Biochemist: The target is a bacterial RNA polymerase alpha subunit C-terminal domain-containing protein, possibly just one domain of it: MNSAKEHILSGSSFKTVISPGIRKALVEFWGSEKIVEQPEILADLGPDSISRINRIGRKSLQQIALALDSFGYIDSSHLWLLKRNNGKN

The starting antibody Fv, numbered sequentially along its heavy chain (HC) and light chain (LC), is: VH: EVQLVESGGGLVQPGGSLRLSCAASGFTYPVPKTHWVRKAPGKGLEWVARIVHHRGKTRYADSVKGRFTISADTSKNTAYLQMNSLRAEDTAVYYCSREDIFQGGALDYWGQGTLVTVSS VL: DIQMTQSPSSLSASVGDRVTITCRASQDIDDALAWYQEKPGKAPKLLIYSADNLESGVPSRFSGSRSGTDFTLTISSLQPEDFATYYCQQDFTSVYTFGQGTKVEIK

Predicted starting complex, target first:
């Protein structure tokens, strides 16, 4: 029995749980579906960069952070969102 | 309709091992994370462990690190808690629970619990 | 780790009373706090999430509030079915912690 296997429950991924509007805005910004297929890109961009994307407001950013957290791309949505106001660089 | 069902509890001697299971059913979308929370007799709720199903990432309370291992099997829609080197203070009802993606980290579904008794 | 200090540890009140339970976080946790009700022999039940949002199906006599690191659960008019132990829990970090619990006894 493979108990340590990383799992995506049936039909679930970062791409499928974010709203169609958020997905469209991210894909238009990046130029391909890769940004939602490899959410590490979003985690690494950080909340400041993502908040500047057209049609990505505060509520959309919070939904992105929750999805990144839920699928393990960041450790805590709350802590990741704080980087927006950290003042580093 | 939505259910989390724990199993595998029982009586075990100190130093022994048990494996708890948490079977999930009836959810309209995949459960992204499973938590274990315990309640010892005469004590409050204590968070024990959590697994993120997609990437298998785990976190543990300090009281169980190195002794307990949380894991999951997507094909059975089931999470597990392997408990080794059990101590008397591990005696508790163990609950599995789920957090909802859209309610932050709040634990909105709970199983009915399974009793683990660690006694000579 | 983030410590959640809950008070009082127990209280006795009459049906119809306003009941207030307080939880203090050891650091700023924004609004990342939930409240649970536990009755003997039953699993805990989520009441409030994100400090002040009422969970679906929970009676409107329950409410939550925040002032800095102090969080409050209020029962505006205590009912006989509200006899239970109440817990706060932070979800600010990926290592969750609960308060010690408050047992509410009905006179």
């Amino acid at each position: 029995m493979n108990s340590a296997k990383e799992h995506i429950l049936s039909g679930s991924s970062f791409k499928t749980v974010i709203s169609p509007g958020i997905r469209k805005a991210l894909v238009e910004f990046w130029g391909s579906e890769k940004i939602v297929e490899q959410p590490e890109i979003l985690a690494d961009l950080g909340p400041d960069s993502i908040s500047r994307i057209n049609r990505i407001g505060r509520k959309s950013l919070q939904q992105i952070a929750l999805a990144l957290d839920s699928f393990g791309y960041i450790d805590s949505s709350h802590l990741w969102l704080l980087k927006r106001n950290n003042g580093k660089n | 309709e939505v259910q989390l069902v724990e199993s595998g509890g029982g009586l075990v001697q100190p130093g022994g091992s048990l494996r708890l299971s948490c079977a999930a059913s009836g959810f309209t979308y995949p459960v992204p994370k499973t938590h274990w929370v315990r309640k010892a007799p005469g004590k409050g709720l204590e968070w024990v462990a959590r697994i993120v199903h997609h990437r298998g990432k785990t976190r543990y309370a300090d009281s169980v690190k190195g002794r307990f291992t949380i894991s999951a099997d997507t094909s059975k829609n089931t999470a597990y808690l392997q408990m080794n080197s059990l101590r008397a203070e591990d005696t508790a009802v163990y609950y599995c629970s789920r957090e909802d993606i859209f309610q932050g980290g709040a634990l909105d579904y709970w199983g009915q619990g399974t009793l683990v008794t660690v006694s000579s | 780790d983030i410590q959640m200090t809950q008070s009082p540890s127990s209280l006795s009140a009459s049906v119809g009373d306003r009941v207030t339970i307080t939880c203090r976080a050891s650091q700023d946790i924004d609004d990342a706090l939930a409240w649970y009700q536990e009755k003997p022999g039953k699993a805990p039940k989520l009441l409030i999430y994100s400090a002040d949002n009422l969970e679906s199906g929970v009676p409107s006599r329950f409410s939550g509030s925040r002032s800095g690191t102090d969080f409050t659960l209020t029962i505006s008019s205590l009912q006989p079915e509200d006899f239970a132990t109440y817990y706060c829990q932070q979800d600010f970090t990926s290592v969750y912690t609960f308060g010690q619990g408050t047992k509410v006894e009905i006179k």

Structural biologist: Every structure and outcome here is a prediction, and none comes from measurement.

Biochemist: Does HC V31Y + HC V52N + LC S94N improve binding, or is it a liability?

Structural biologist: Neither; it's predicted to be neutral. HC N52 trades valine's nonpolar contact with target F71 for hydrogen bonds to the backbone of target D69 and S70. LC N94 still hydrogen-bonds to target D75, and HC Y31 only grazes target K5. As the binder shifts, HC Y29 gains a hydrogen bond to target E6, while HC H54 loses its bond to the target F71 backbone. Gains and losses may cancel, and the starting design stays.

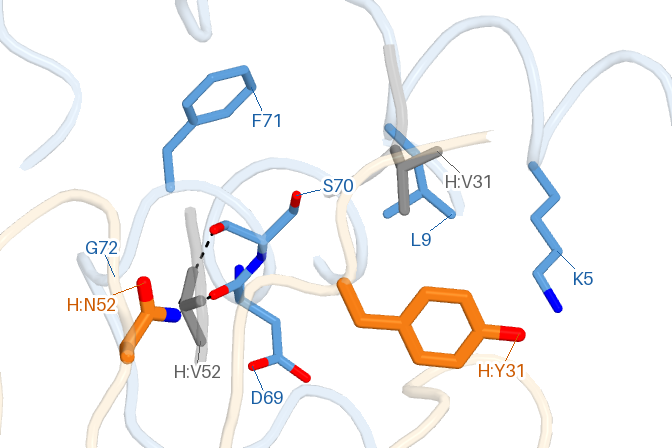
HC V52N and HC V31Y near target K5, D69, S70 and F71, with old side chains gray, new ones orange and target residues blue. In every panel, a dashed line is a polar contact in that particular model; the text counts only contacts that most of the models share.

Biochemist: How does HC P30I + HC H54Q + LC F92L compare with the best design so far?

Structural biologist: It probably matches it, so nothing carries forward. In a shifted pose, HC I30 meets target G11, whereas proline met S12. HC Q54 stays against target F71 but loses histidine's backbone hydrogen bond and its contact with target Y73. LC L92 keeps phenylalanine's contacts with target S76, H78 and L79, suggesting that this patch doesn't require an aromatic ring.

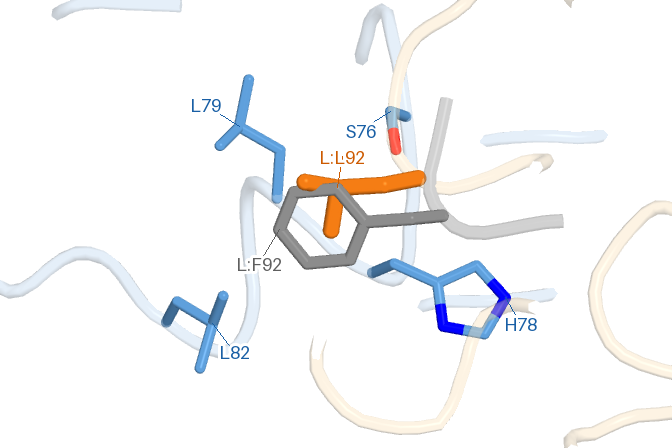
LC F92L beside target S76, H78, L79 and L82.

Biochemist: So if I introduce HC H54I + HC R55Y + LC F92Y, does binding go down?

Structural biologist: Yes, predicted binding drops sharply. The candidate has no reliable pose, so only the old contacts offer clues. HC R55 forms a salt bridge with target E40, hydrogen-bonds to the target G72 backbone and lies along F71 to Y73. Tyrosine lacks that positive charge, and the HC I54 side chain cannot hydrogen-bond as histidine does. Either loss could matter.

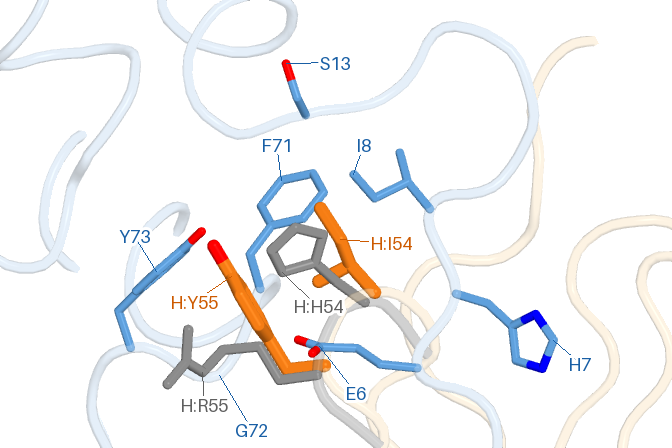
HC R55Y and HC H54I, overlaid on the earlier design's pose, near target F71, G72 and Y73.

Biochemist: Is HC P30V + HC P32A + HC V52T a help or a liability?

Structural biologist: It's predicted to be a major liability, with no dependable placement on the target. The original prolines touch target S12 and S70, and replacing both may loosen the first heavy-chain binding loop. HC T52 also puts a hydroxyl where valine meets the ring of target F71. These effects can't be separated.

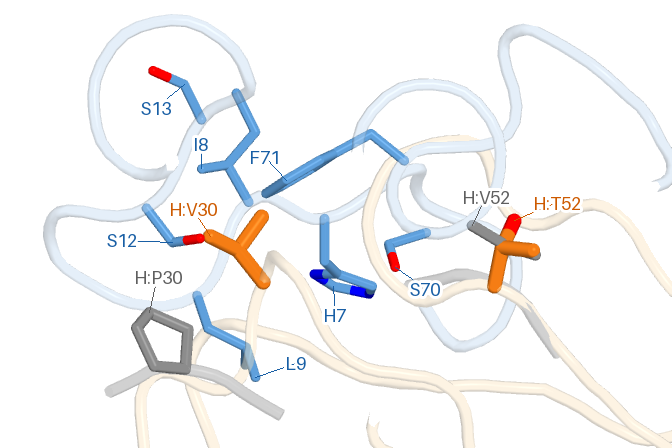
HC V52T and HC P30V, superimposed on the earlier pose, with target S12, S13, S70 and F71.

Biochemist: How do you rate HC P30R + HC R55W + HC I101V against the best design so far?

Structural biologist: It probably underperforms by a wide margin, and its new contacts are uncertain. Tryptophan at HC 55 offers a broad surface but no charge to pair with target E40. HC I101V shortens a side chain resting on target V17 and S70, while HC P30R puts a long, charged residue where proline meets target S12.

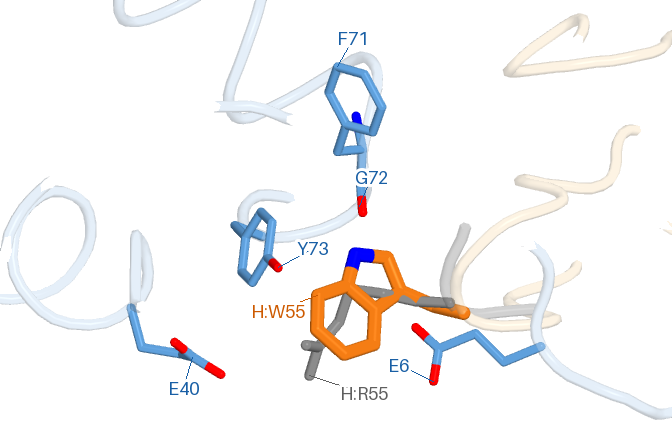
HC R55W, placed on the earlier pose, near target E40, F71, G72 and Y73.

Biochemist: With HC P32E + HC H53Y + HC R55N, does binding go down?

Structural biologist: Yes, it's expected to fall steeply, and no trustworthy pose emerges. Asparagine can hydrogen-bond, but lacks the reach and charge that HC R55 brings to target E40. HC P32E introduces an acid by target S70, possibly too near target D69. HC H53 has no stable contact to lose, so its part is unclear.

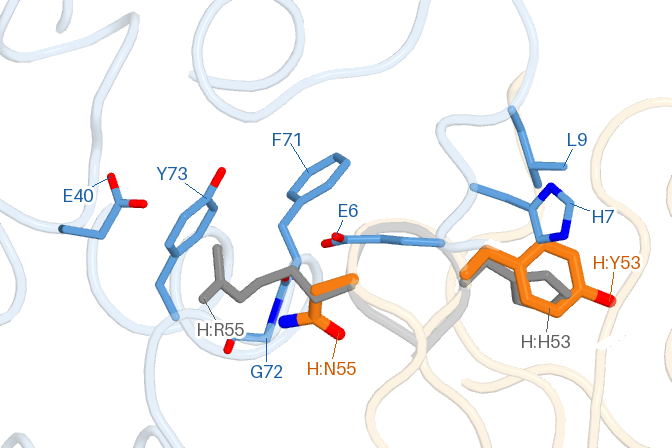
HC R55N and HC H53Y, overlaid on the earlier pose, with target E40, F71, G72 and Y73.

Biochemist: Does HC R55F + HC I101V + LC A32G help binding or hurt it?

Structural biologist: It hurts badly in the prediction, leaving the pose unresolved. The smaller residues trim surfaces that meet the target: HC I101 at V17 and S70, and LC A32 at H78. Tyrosine, tryptophan, asparagine and phenylalanine at HC 55 all accompany large losses. That points toward the arginine, although it is never replaced alone.

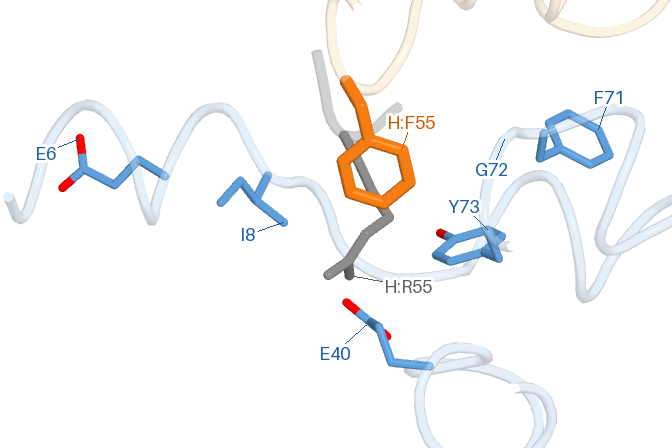
HC R55F with target E40, F71, G72 and Y73.

Biochemist: Where does HC H53D + HC R59D + LC D31E stand against the best design so far?

Structural biologist: Probably far below it, with no credible binding geometry. HC R59 forms a salt bridge with target D75, so aspartate could turn attraction into repulsion. HC H53D adds more negative charge toward an acidic site. LC D31 only brushes target H78, which says little about lengthening it.

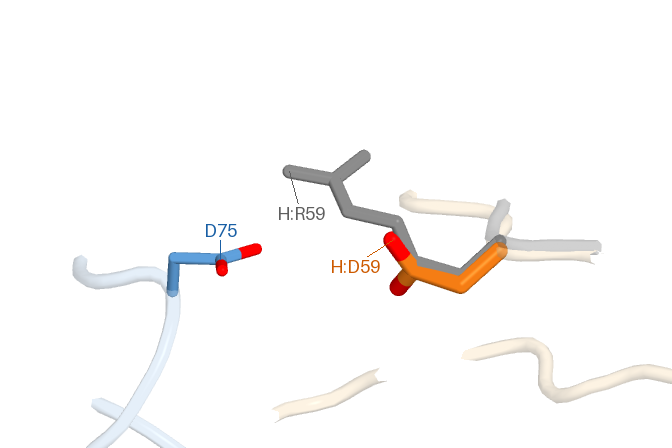
HC R59D, superimposed on the earlier pose, beside target D75.

Biochemist: If I make HC P32N + HC V52A + LC S94Y, do I lose binding?

Structural biologist: Yes, predicted binding drops, though less severely. The pose is too uncertain to read. Alanine at HC 52 offers less surface to target F71, and tyrosine may be too bulky where the small LC S94 hydrogen-bonds to target D75. The effect of HC P32N, by target S70, can't be singled out.

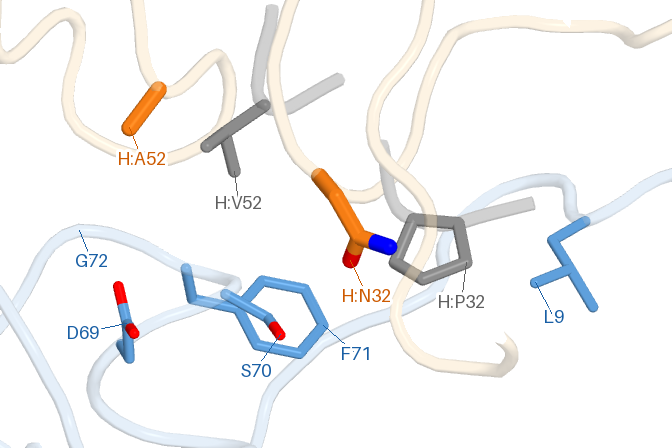
HC V52A and HC P32N near target D69, S70, F71 and G72.

Biochemist: Is HC K33R + HC G104K + LC S94A an improvement or a liability?

Structural biologist: A large predicted liability, without a convincing pose. HC K33 lies against target D69 and S70, forming a salt bridge with D69; arginine keeps the charge but changes the shape. Lysine may crowd the loop where HC G104 skims target L66. LC S94A removes the hydroxyl suited to bonding with target D75. Any of these could contribute.

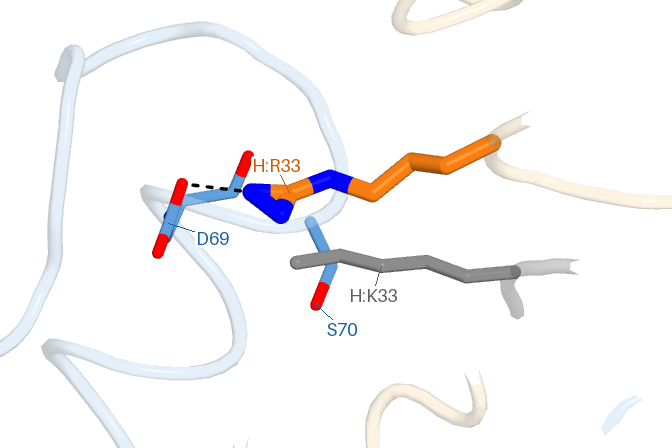
HC K33R beside target D69 and S70.

Biochemist: How does HC H54E + HC F102Y + LC F92M compare with the best design so far?

Structural biologist: It probably outperforms it, and all three replacements carry forward. The pose shifts, and HC E54 hydrogen-bonds to target S13 instead of the F71 backbone, still touching F71 but leaving Y73. A carboxylate is a good acceptor for a serine hydroxyl. Flexible, nonpolar LC M92 keeps the contacts with target S76, H78 and L79 and also reaches L82. HC Y102, like phenylalanine, only grazes target V17 and L66. No single replacement can claim the gain.

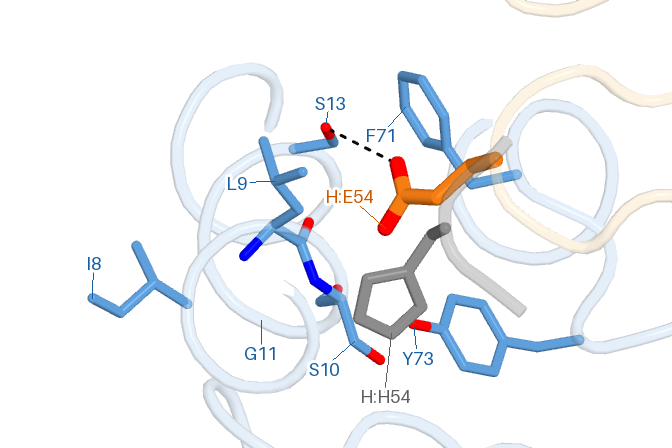
HC H54E with target S13, F71 and Y73.

Biochemist: If I add HC G104S + LC D91V + LC S94N to that design, does binding go down?

Structural biologist: Yes, it's predicted to drop, so these aren't kept. LC V91 loses aspartate's hydrogen bond to target H78, and LC N94 touches target D75 without serine's hydrogen bond. HC S104 gains a bond to target D69, but the altered pose also brings HC E99 near that acid. Lost light-chain bonds and charge repulsion may outweigh the new contact.

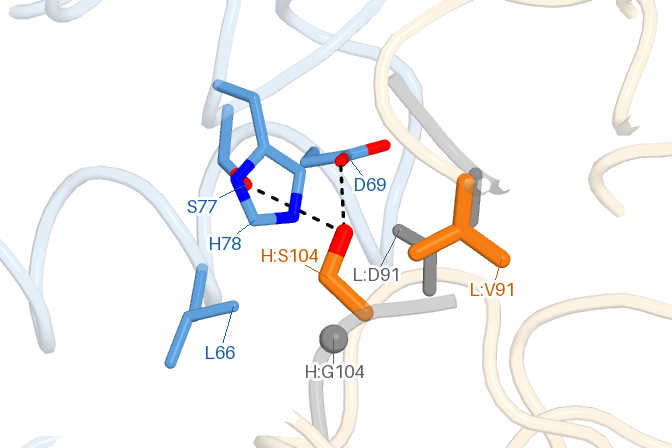
HC G104S and LC D91V near target L66, D69, S77 and H78.

Biochemist: Does HC K57N + HC R59H + HC Y102V strengthen binding or weaken it?

Structural biologist: It weakens predicted binding greatly. HC N57 preserves the hydrogen bond to the target G72 backbone, but HC H59, shorter and mostly uncharged, gives up the salt bridge to target D75. The binder moves, gaining contacts such as HC V102 with target I8. Meanwhile HC R55 loses its salt bridge to target E40, and HC E54 and LC S94 lose their hydrogen bonds to target S13 and D75. The new contacts apparently can't replace that polar network.

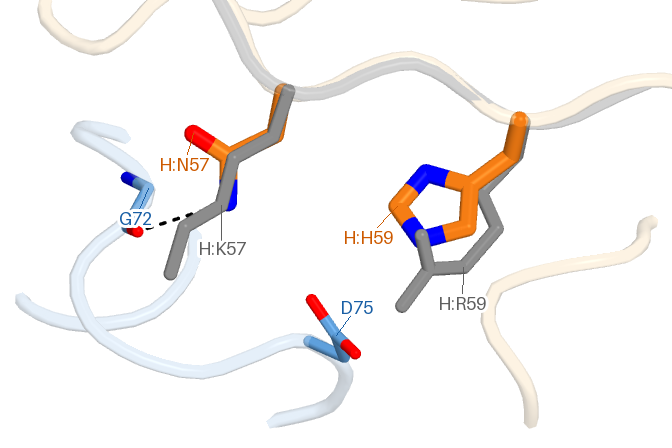
HC K57N and HC R59H beside target G72 and D75, with the old binder overlaid on the new pose.

Biochemist: How does HC V31I + HC G105K + LC N53T fare against the best design so far?

Structural biologist: It probably does better, and it becomes the best design so far. HC G105 has no lasting target contact, whereas lysine reaches target D69 and forms a salt bridge. That charge pairing is the likeliest explanation. HC 31 and LC 53 make no stable contact before or after, though indirect effects remain possible.

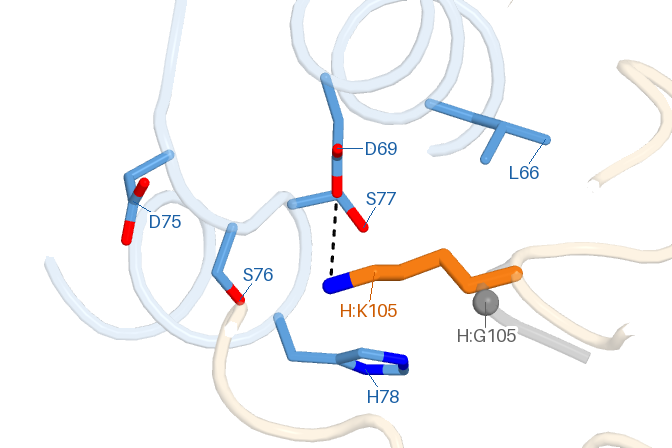
HC G105K with target L66, D69, D75 and H78.

Biochemist: So if I introduce HC P32N + HC D108F + LC M92F, does binding go down?

Structural biologist: No, it's predicted to go up, and these are kept. The contacts don't explain why. HC N32 touches target S70 and F71 as proline does, LC F92 keeps methionine's partners, and HC 108 has no persistent target contact either way. HC P32N also appears in a losing candidate, a warning against judging one replacement by its group.

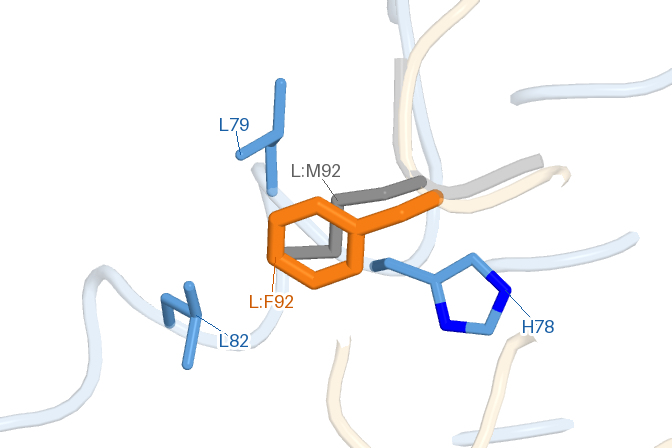
LC M92F beside target H78, L79 and L82.

Biochemist: Which design is best overall?

Structural biologist: That one, predicted to bind far better than the start, with a confidently modelled interface. It carries HC V31I + HC P32N + HC H54E + HC F102Y + HC G105K + HC D108F + LC N53T, with LC 92 back to phenylalanine: VH: EVQLVESGGGLVQPGGSLRLSCAASGFTYPINKTHWVRKAPGKGLEWVARIVHERGKTRYADSVKGRFTISADTSKNTAYLQMNSLRAEDTAVYYCSREDIYQGKALFYWGQGTLVTVSS VL: DIQMTQSPSSLSASVGDRVTITCRASQDIDDALAWYQEKPGKAPKLLIYSADTLESGVPSRFSGSRSGTDFTLTISSLQPEDFATYYCQQDFTSVYTFGQGTKVEIK

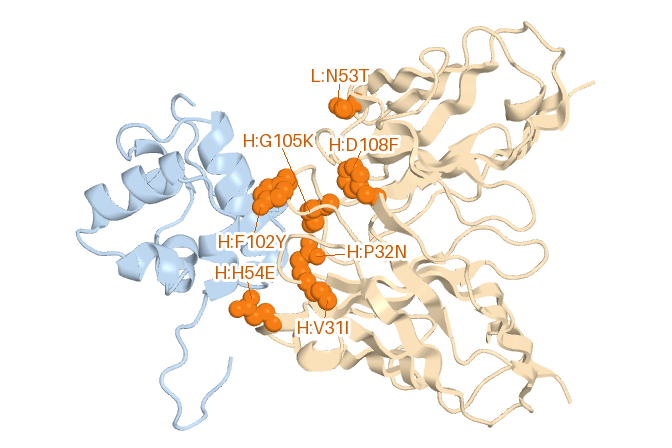
The final complex, with the target pale blue, the binder pale orange and side chains that differ from the start as orange spheres.

Biochemist: What does this target want from a binder?

Structural biologist: The predictions favor long, positive side chains facing its acids: HC R55 at target E40, HC R59 at target D75, and HC K33 and K105 at target D69. They favor nonpolar surfaces from HC P30, V52 and I101 around target F71, and phenylalanine or methionine at LC 92 against target H78, L79 and L82, with leucine apparently tolerated. Hydrogen bonds complete the site: HC E54 to target S13, HC K57 to the target G72 backbone, LC D91 to target H78 and LC S94 to target D75.

They argue against replacing either arginine or giving up those light-chain hydrogen bonds, and suggest caution with changing HC K33, shrinking HC I101, enlarging HC G104 or adding acids near the target's own. Because every candidate combines replacements, these preferences at individual positions remain inferences.